The surface covered by this nanobody was a largely helical patch of a DUF7674 family protein from Kitasatospora, where aromatic side chains and small alanines lay among acidic residues. The complexes described here were modeled, and every outcome is a prediction drawn from them rather than a measurement.

Target sequence: MSRPDWVERLFSVDPILGEDDADLGITLLLARIGTNFSSNIHSIPRESQREILGIAEEVLESGDEEEKAAIATGFLEEILKAWDEGFDLKSLWEFVGPRSRSFCLDWNEFSGVASPEWMHQGQ

Starting nanobody: QVQLQESGGGLVQPGGSLRLSCAASGDKGKIYSKGWYRQSPGKQRELVATINFAGITSHVYSVKGRFTISRENAKNAWYLQMNSLKPEDTGVYYCHARFLNGGESWGQGTQVTVSS

Predicted complex (target, then binder):
Amino acid sequence: MSRPDWVERLFSVDPILGEDDADLGITLLLARIGTNFSSNIHSIPRESQREILGIAEEVLESGDEEEKAAIATGFLEEILKAWDEGFDLKSLWEFVGPRSRSFCLDWNEFSGVASPEWMHQGQ
Amino acid sequence: QVQLQESGGGLVQPGGSLRLSCAASGDKGKIYSKGWYRQSPGKQRELVATINFAGITSHVYSVKGRFTISRENAKNAWYLQMNSLKPEDTGVYYCHARFLNGGESWGQGTQVTVSS
Repeated sequence: MSRPDWVERLFSVDPILGEDDADLGITLLLARIGTNFSSNIHSIPRESQREILGIAEEVLESGDEEEKAAIATGFLEEILKAWDEGFDLKSLWEFVGPRSRSFCLDWNEFSGVASPEWMHQGQ
Repeated sequence: QVQLQESGGGLVQPGGSLRLSCAASGDKGKIYSKGWYRQSPGKQRELVATINFAGITSHVYSVKGRFTISRENAKNAWYLQMNSLKPEDTGVYYCHARFLNGGESWGQGTQVTVSS
């Protein structure tokens, strides 16, 4: 089963994101990428952080139903779980696009976490 | 304690349309995913479509382009618009809610029959 080309683009940004695993469905693959991204953020150059989050936003804008779910409930949800445990999402917020920001706010509302004021800034 | 009630089922000819509704009542907790399942006679209950807390939808391949899940959060309701109905869509349709804690709730089901 072939991956969408944006998955290959993600892996090409930085090898620390890992490698494709044909045994995983795309949402679980993106959850693993989210874990690798958040766990290794200090080893990823800022321009690469921007590019990774930019690809996520592009997929939320124009991807199909499965691709959007993989980004939202795989990649972004995993990053938000990491944030609940101390991951520094604030330092990346300028790279997080509007659809991605909307999901983060929806997750906080759903999970009962108060959204800090910086999540509402920089529309 | 969440109770789910379906409505909108019925008998329809092939090519026709129906709109199913699910109303949630009682202590509703925070619903992670709202959905529709169906069960044909002699078969296992199968997923049809879901919509989660962020509005992200999923439809099984056999209904893509024909069925659309939607929701109205203010009414604690969600819907399944079924177009271009086929005899193989015949079955009992159940609304379903999955909560953050992993708990689930099911409606009692509404019959959809697609026959000439």

Residues are numbered sequentially along each chain, not by an antibody scheme. In the starting binder's CDR1, K30 and Y32 lay against target F110 and hydrogen-bonded to the E109 backbone and to E77, respectively. In CDR2, F53, A54 and I56 gathered around target F103, while T57 and H59 hydrogen-bonded to target E65. CDR3 placed L100 on target F110. Each design was made from, and compared with, the best so far, called the incumbent.

## Design 1: I56Y

The CDR2 change I56Y improved predicted binding and was carried forward. Isoleucine had contacted target A69, A72 and F103; tyrosine kept the last two and exchanged A69 for L60 and K68. The longer aromatic side chain probably covered nonpolar surface beyond the reach of isoleucine.

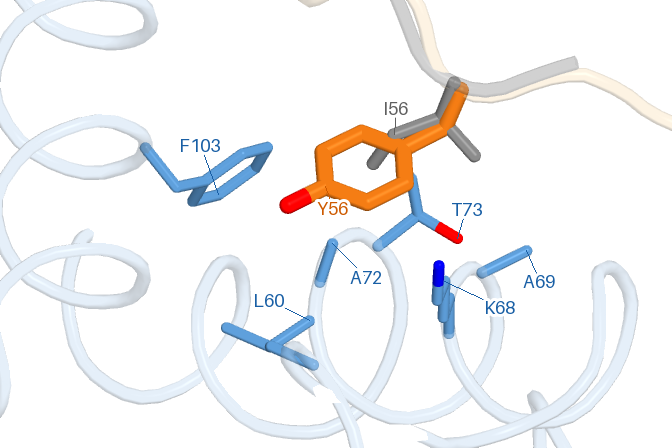
I56Y near target L60, K68, A72 and F103, with the old side chain gray, the new one orange and target residues blue. Each close-up shows one of several predicted models, with close polar atoms joined by dashes; only those that persist from model to model count as bonds in the text.

## Design 2: A54P and Y56L

Combining A54P and Y56L in CDR2 greatly reduced predicted binding. Binder A54 had rested on target F103 and D106, and Y56 on L60, K68, A72 and F103, but the variant could not be placed reliably. Proline may have distorted the loop, or leucine may have covered too little surface.

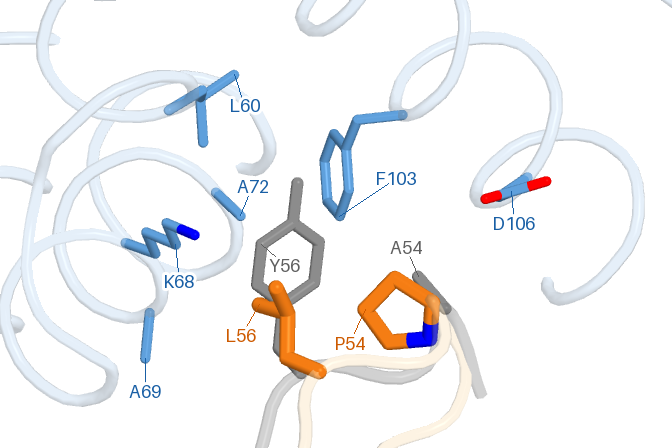
A54P and Y56L beside target L60, K68, A72, F103 and D106.

## Design 3: A54N and Y56L

With A54N and Y56L, the design came out far behind in the prediction. No dependable complex showed what became of the contacts around target F103. Y56L was shared with the previous design, but both also enlarged binder residue 54, so the leucine could not be singled out.

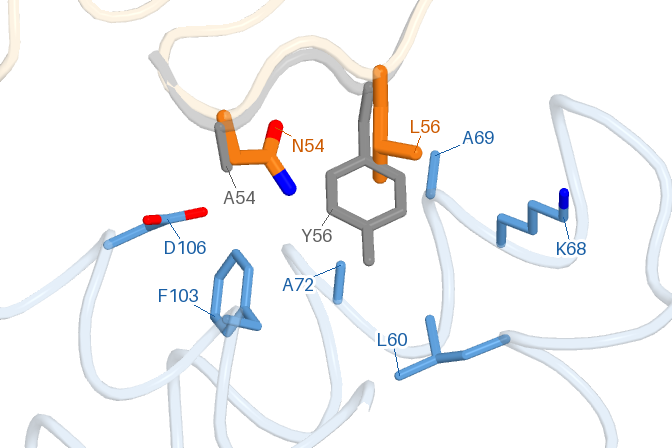
A54N and Y56L beside target L60, K68, A72, F103 and D106.

## Design 4: Y32I and Y56F

Y32I in CDR1 and Y56F in CDR2 made the nanobody less likely to bind, by the model. Binder I32 touched target W107 and F110 but lost tyrosine's hydrogen bond and packing with E77. F56 kept the contacts of Y56 and added target A69. Elsewhere, binder K30 met target S111, binder S58 and H59 gained hydrogen bonds to E66, and H59 stopped packing against E65. Losing E77 was a plausible cause, although neither change was isolated.

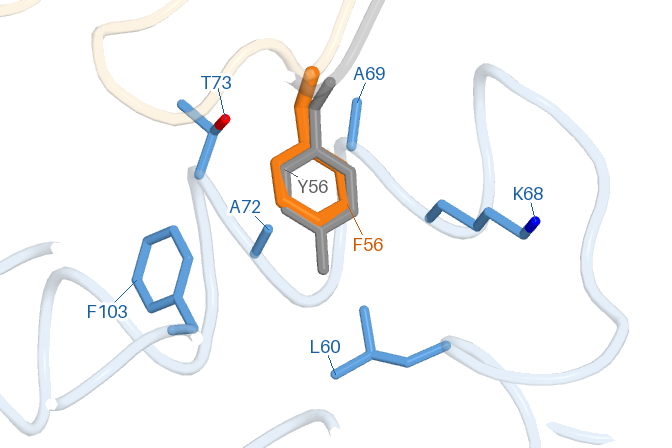
Y56F among target L60, K68, A69, A72 and F103.

## Design 5: Y32N and Y56R

The pair Y32N and Y56R was expected to hurt severely, and its position on the target was uncertain. Polar or charged groups replaced two binder rings, one against target E77 and F110 and the other at the largely nonpolar patch around L60 and F103. Either loss might have sufficed.

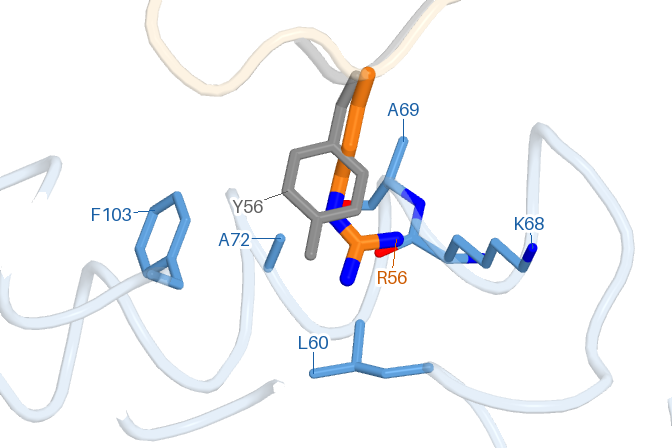
Y56R laid onto the earlier design's pose, near target L60, K68 and F103.

## Design 6: Y32F

Y32F alone sharply reduced predicted binding and left no well-defined complex. Phenylalanine lacks only the hydroxyl of tyrosine, suggesting that the hydrogen bond to target E77 mattered and that a ring to cover F110 was not enough.

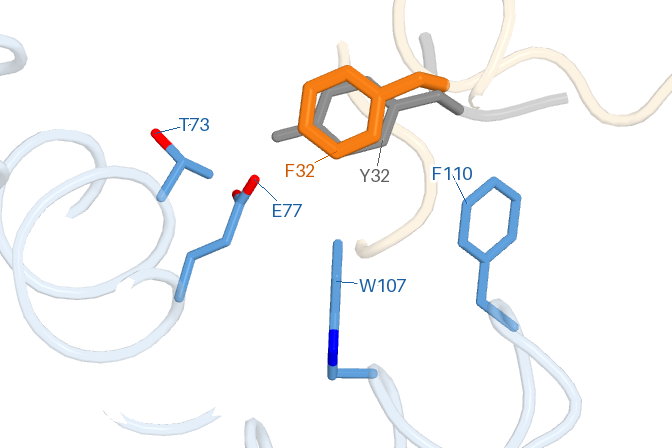
Y32F beside target T73, E77, W107 and F110.

## Design 7: Y32V and S58G

Y32V with the CDR2 change S58G fell far behind the incumbent in the prediction, without a reliable placement. Binder S58 had only grazed target E65, whereas Y32 had engaged E77 and F110. Losing the tyrosine seemed the likelier cause, though glycine could also have loosened CDR2.

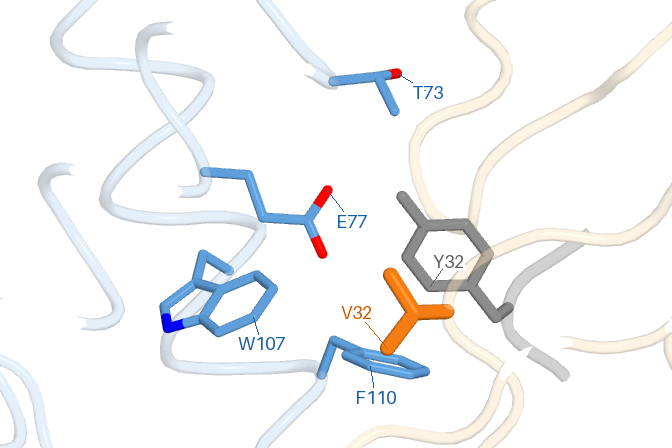
Y32V facing target E77, W107 and F110.

## Design 8: S58T

S58T came out ahead in the prediction and joined I56Y in the incumbent. Where serine had brushed target E65, threonine formed a hydrogen bond to it through the backbone, while binder H59 lost its packing on E65. The branched side chain may have steadied the local backbone in a suitable shape.

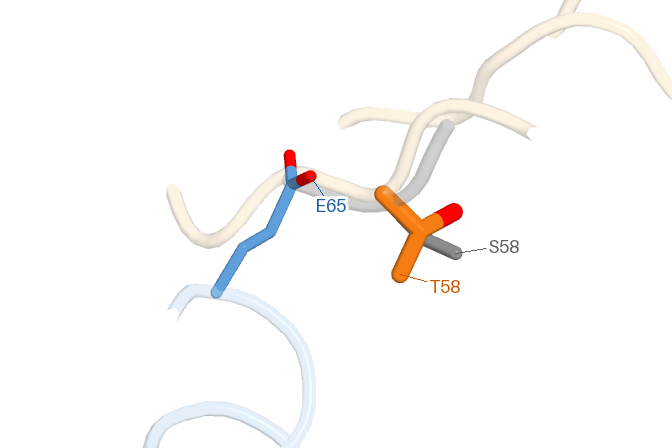
S58T next to target E65.

## Design 9: Y32F

Repeated on the incumbent carrying T58, Y32F again made binding much less likely, by the model. No trustworthy arrangement emerged, so the gain in CDR2 apparently could not offset removing the hydroxyl that bonded to target E77.

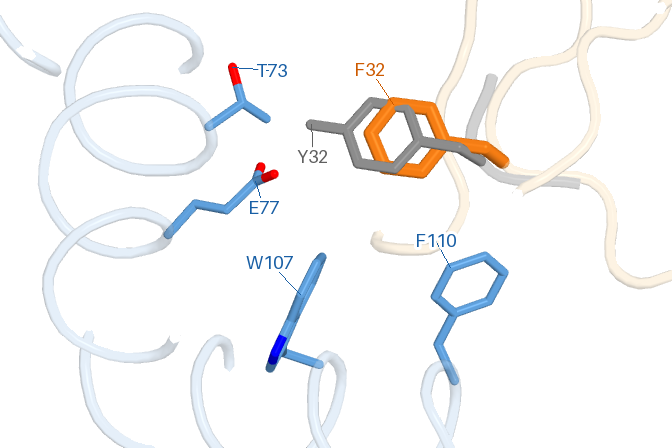
Y32F with target T73, E77, W107 and F110.

## Design 10: F53V and T58L

Together, the CDR2 changes F53V and T58L strongly reduced predicted binding, leaving the new contacts undetermined. Binder F53 had nestled among target F103, D106, W107 and F110, a space that valine would probably underfill. Leucine might also have disturbed the backbone bond from binder residue 58 to target E65.

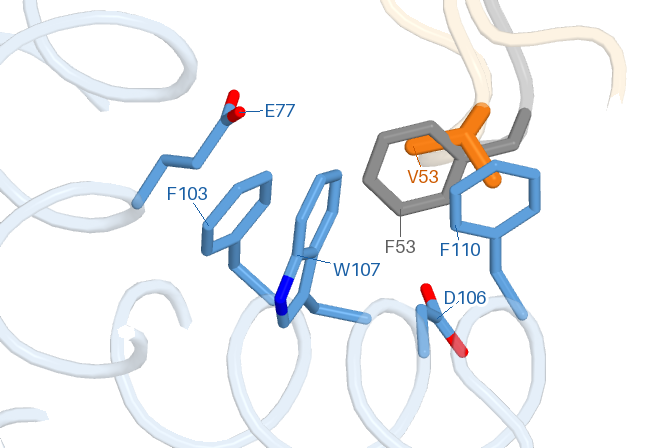
F53V among target F103, D106, W107 and F110.

## Design 11: A54V

The single change A54V was expected to hurt greatly, and the binder had no clear placement. Alanine's methyl group had sat against target F103 and D106. Limited room there would explain the result and would also fit the earlier designs containing proline or asparagine.

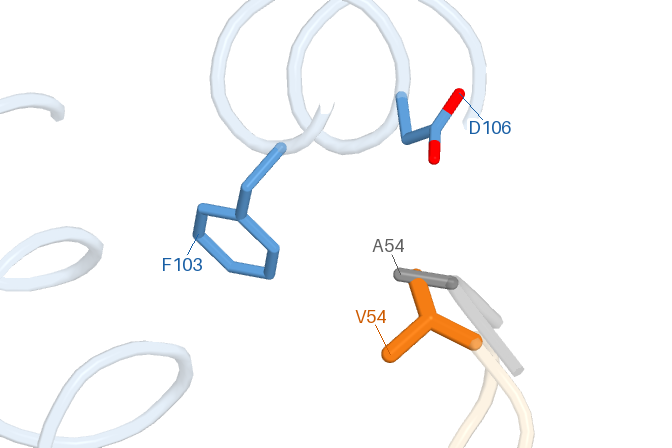
A54V beside target F103 and D106.

## Design 12: N52F and L100D

N52F in CDR2 and L100D in CDR3 improved predicted binding, and both entered the incumbent. Binder N52 had scarcely reached target T73, whereas F52 lay against A69 and T73. D100 retained leucine's contact with target F110 but not W107. Binder Y56 also gained target A69, and T58 lost its backbone bond to E65.

Added nonpolar packing by F52 offered one explanation, but the changes were never separated. The contacts suggested no clear benefit from aspartate.

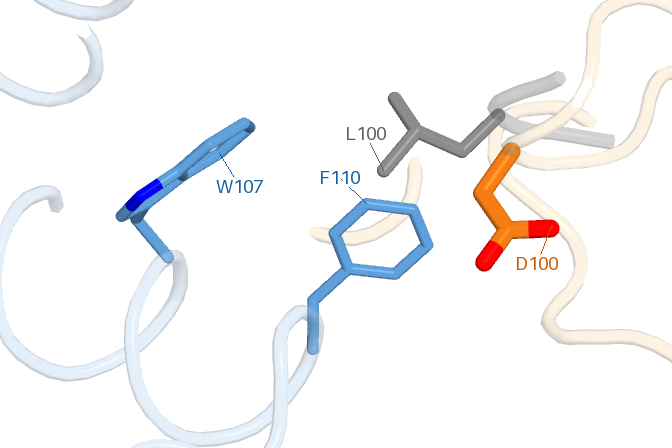
L100D near target W107 and F110.

## Design 13: F53Y

F53Y put the design far behind the new incumbent in the prediction, with no convincing complex. Phenylalanine had been flanked by target F103, D106, W107 and F110. An added hydroxyl may have crowded this site or been buried without a hydrogen-bond partner.

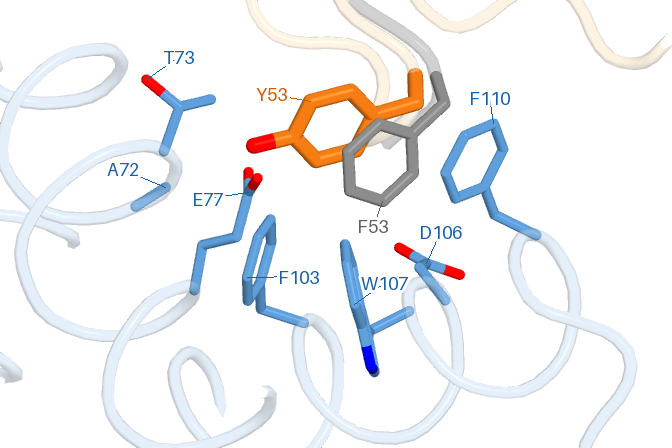
F53Y laid onto the earlier design's pose, among target F103, D106, W107 and F110.

## Design 14: Y32W

Predicted binding dropped steeply with Y32W, and the binder's orientation became uncertain. Tryptophan is aromatic and can donate a hydrogen bond, but its greater bulk and differently placed donor probably could not reproduce tyrosine's fit to target E77 and F110.

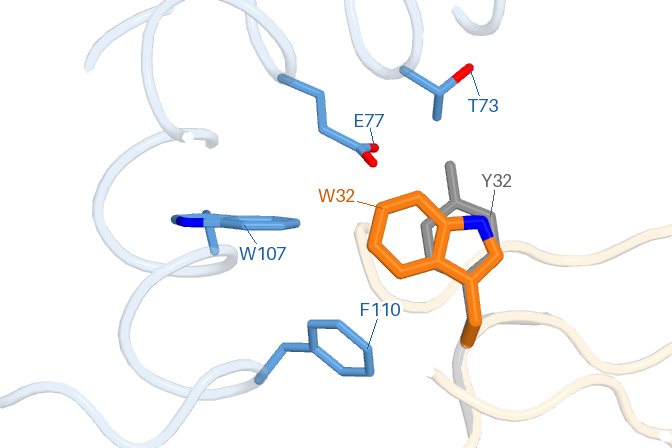
Y32W overlaid on the earlier design's pose, near target E77, W107 and F110.

## Design 15: F53Y and T57S

A nanobody carrying F53Y and T57S was much less likely to bind, by the model, and could not be positioned with confidence. Serine retained a hydroxyl like that of binder T57, which had hydrogen-bonded to target E65. Because F53Y alone had already caused a large predicted loss, the effect of serine remained unknown.

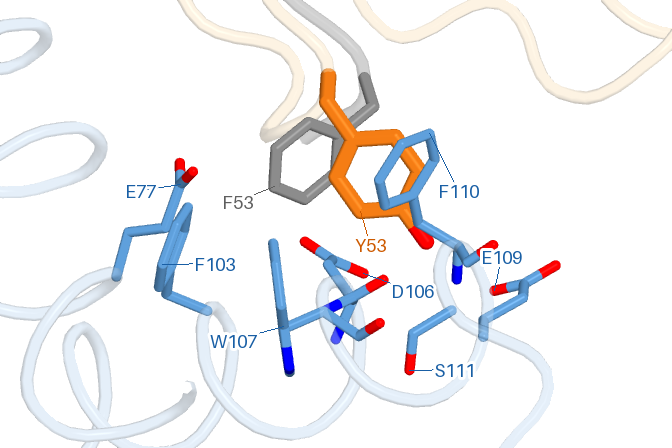
F53Y superimposed on the earlier design's pose, with target F103, D106, W107 and F110.

## Design 16: Y32R and F53H

Introducing Y32R and F53H greatly reduced predicted binding and gave no interpretable contacts. Arginine could in principle pair with target E77, but the design replaced both binder rings that had rested on target F110. Histidine was probably also too small and polar for the aromatic cluster there.

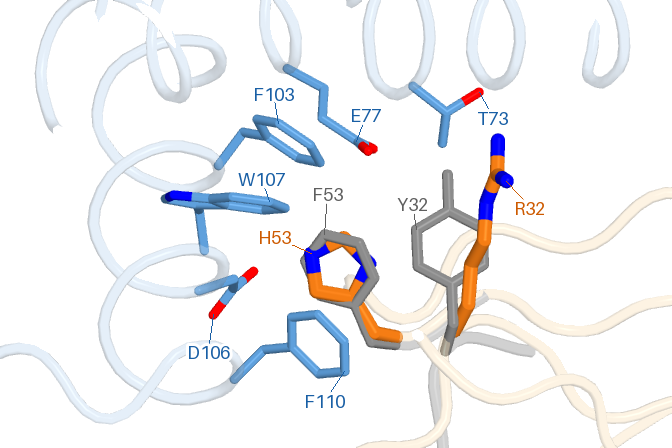
Y32R and F53H laid onto the earlier design's pose, near target E77, F103, W107 and F110.

## Design 17: H59L

H59L in CDR2 was expected to hurt badly. Histidine had hydrogen-bonded to target E65 through both backbone and side chain, whereas leucine held no persistent contact. Binder T57 lost its bond to E65 as well, suggesting that histidine helped secure this whole edge of the interface.

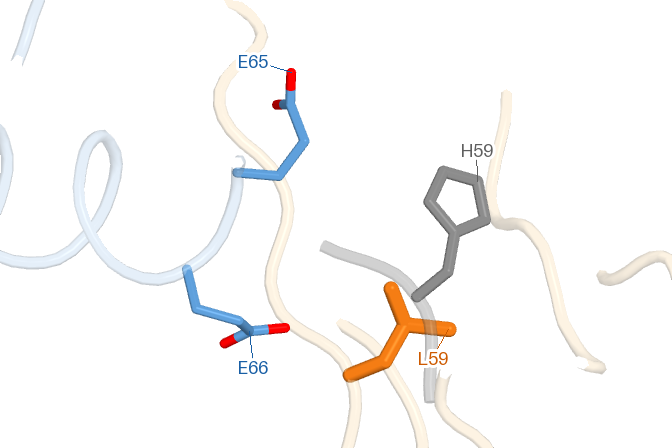
H59L beside target E65 and E66.

## Design 18: F53R

With F53R, the design came out far behind in the prediction and lacked a credible binding position. A flexible, charged side chain was presumably a poor substitute for the ring among target F103, W107 and F110, even with acidic D106 nearby.

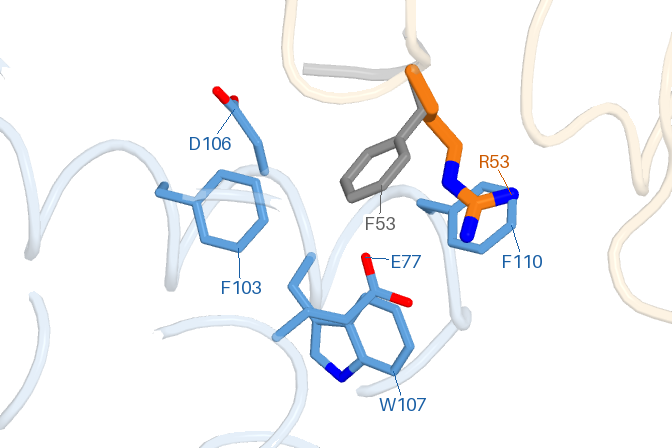
F53R overlaid on the earlier design's pose, among target F103, D106, W107 and F110.

## Design 19: H59Q

H59Q reduced predicted binding by a wide margin. Glutamine only skimmed target E65 and E66 and reproduced neither of histidine's hydrogen bonds to E65. Polarity alone seemed insufficient; taken with H59L, this pointed to a need for the shape and bonding geometry of the imidazole ring.

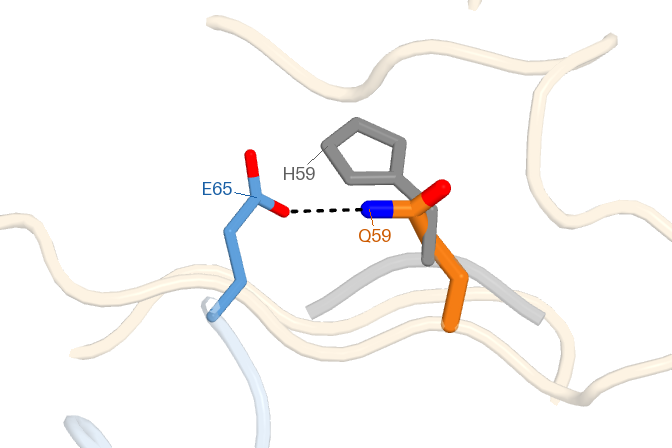
H59Q next to target E65.

## The final design and the target's preferences

The best overall was design 12, which carried N52F, I56Y, S58T and L100D. Its predicted binding was greatly improved over the start, and its interface was modeled with confidence.

Final nanobody: QVQLQESGGGLVQPGGSLRLSCAASGDKGKIYSKGWYRQSPGKQRELVATIFFAGYTTHVYSVKGRFTISRENAKNAWYLQMNSLKPEDTGVYYCHARFDNGGESWGQGTQVTVSS

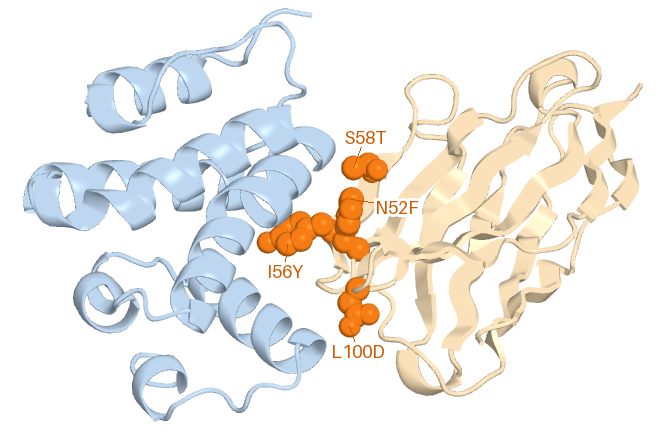
The whole final complex, with the target pale blue, the binder pale orange and side chains that differ from the start as orange spheres.

The predictions favored a binder with closely fitted aromatic rings flanked by hydrogen bonds to glutamates. At the center, they favored phenylalanine at binder position 53 against target F103, W107 and F110, with a small alanine at 54. The preferred polar anchors were binder Y32 for target E77 and binder H59, accompanied by T57, for target E65. Tyrosine at binder position 56, reaching target L60 and K68, and threonine at 58 each improved predicted binding, while F52 and D100 were supported only as a pair.

The changes to avoid in the binder, by the model, were removing the hydroxyl or enlarging the ring at 32, adding polarity or charge at 53, adding bulk at 54, and exchanging the histidine at 59 for leucine or glutamine. Even tyrosine and phenylalanine were not interchangeable: the predictions favored a hydroxyl facing target E77 and a bare ring within the aromatic cluster.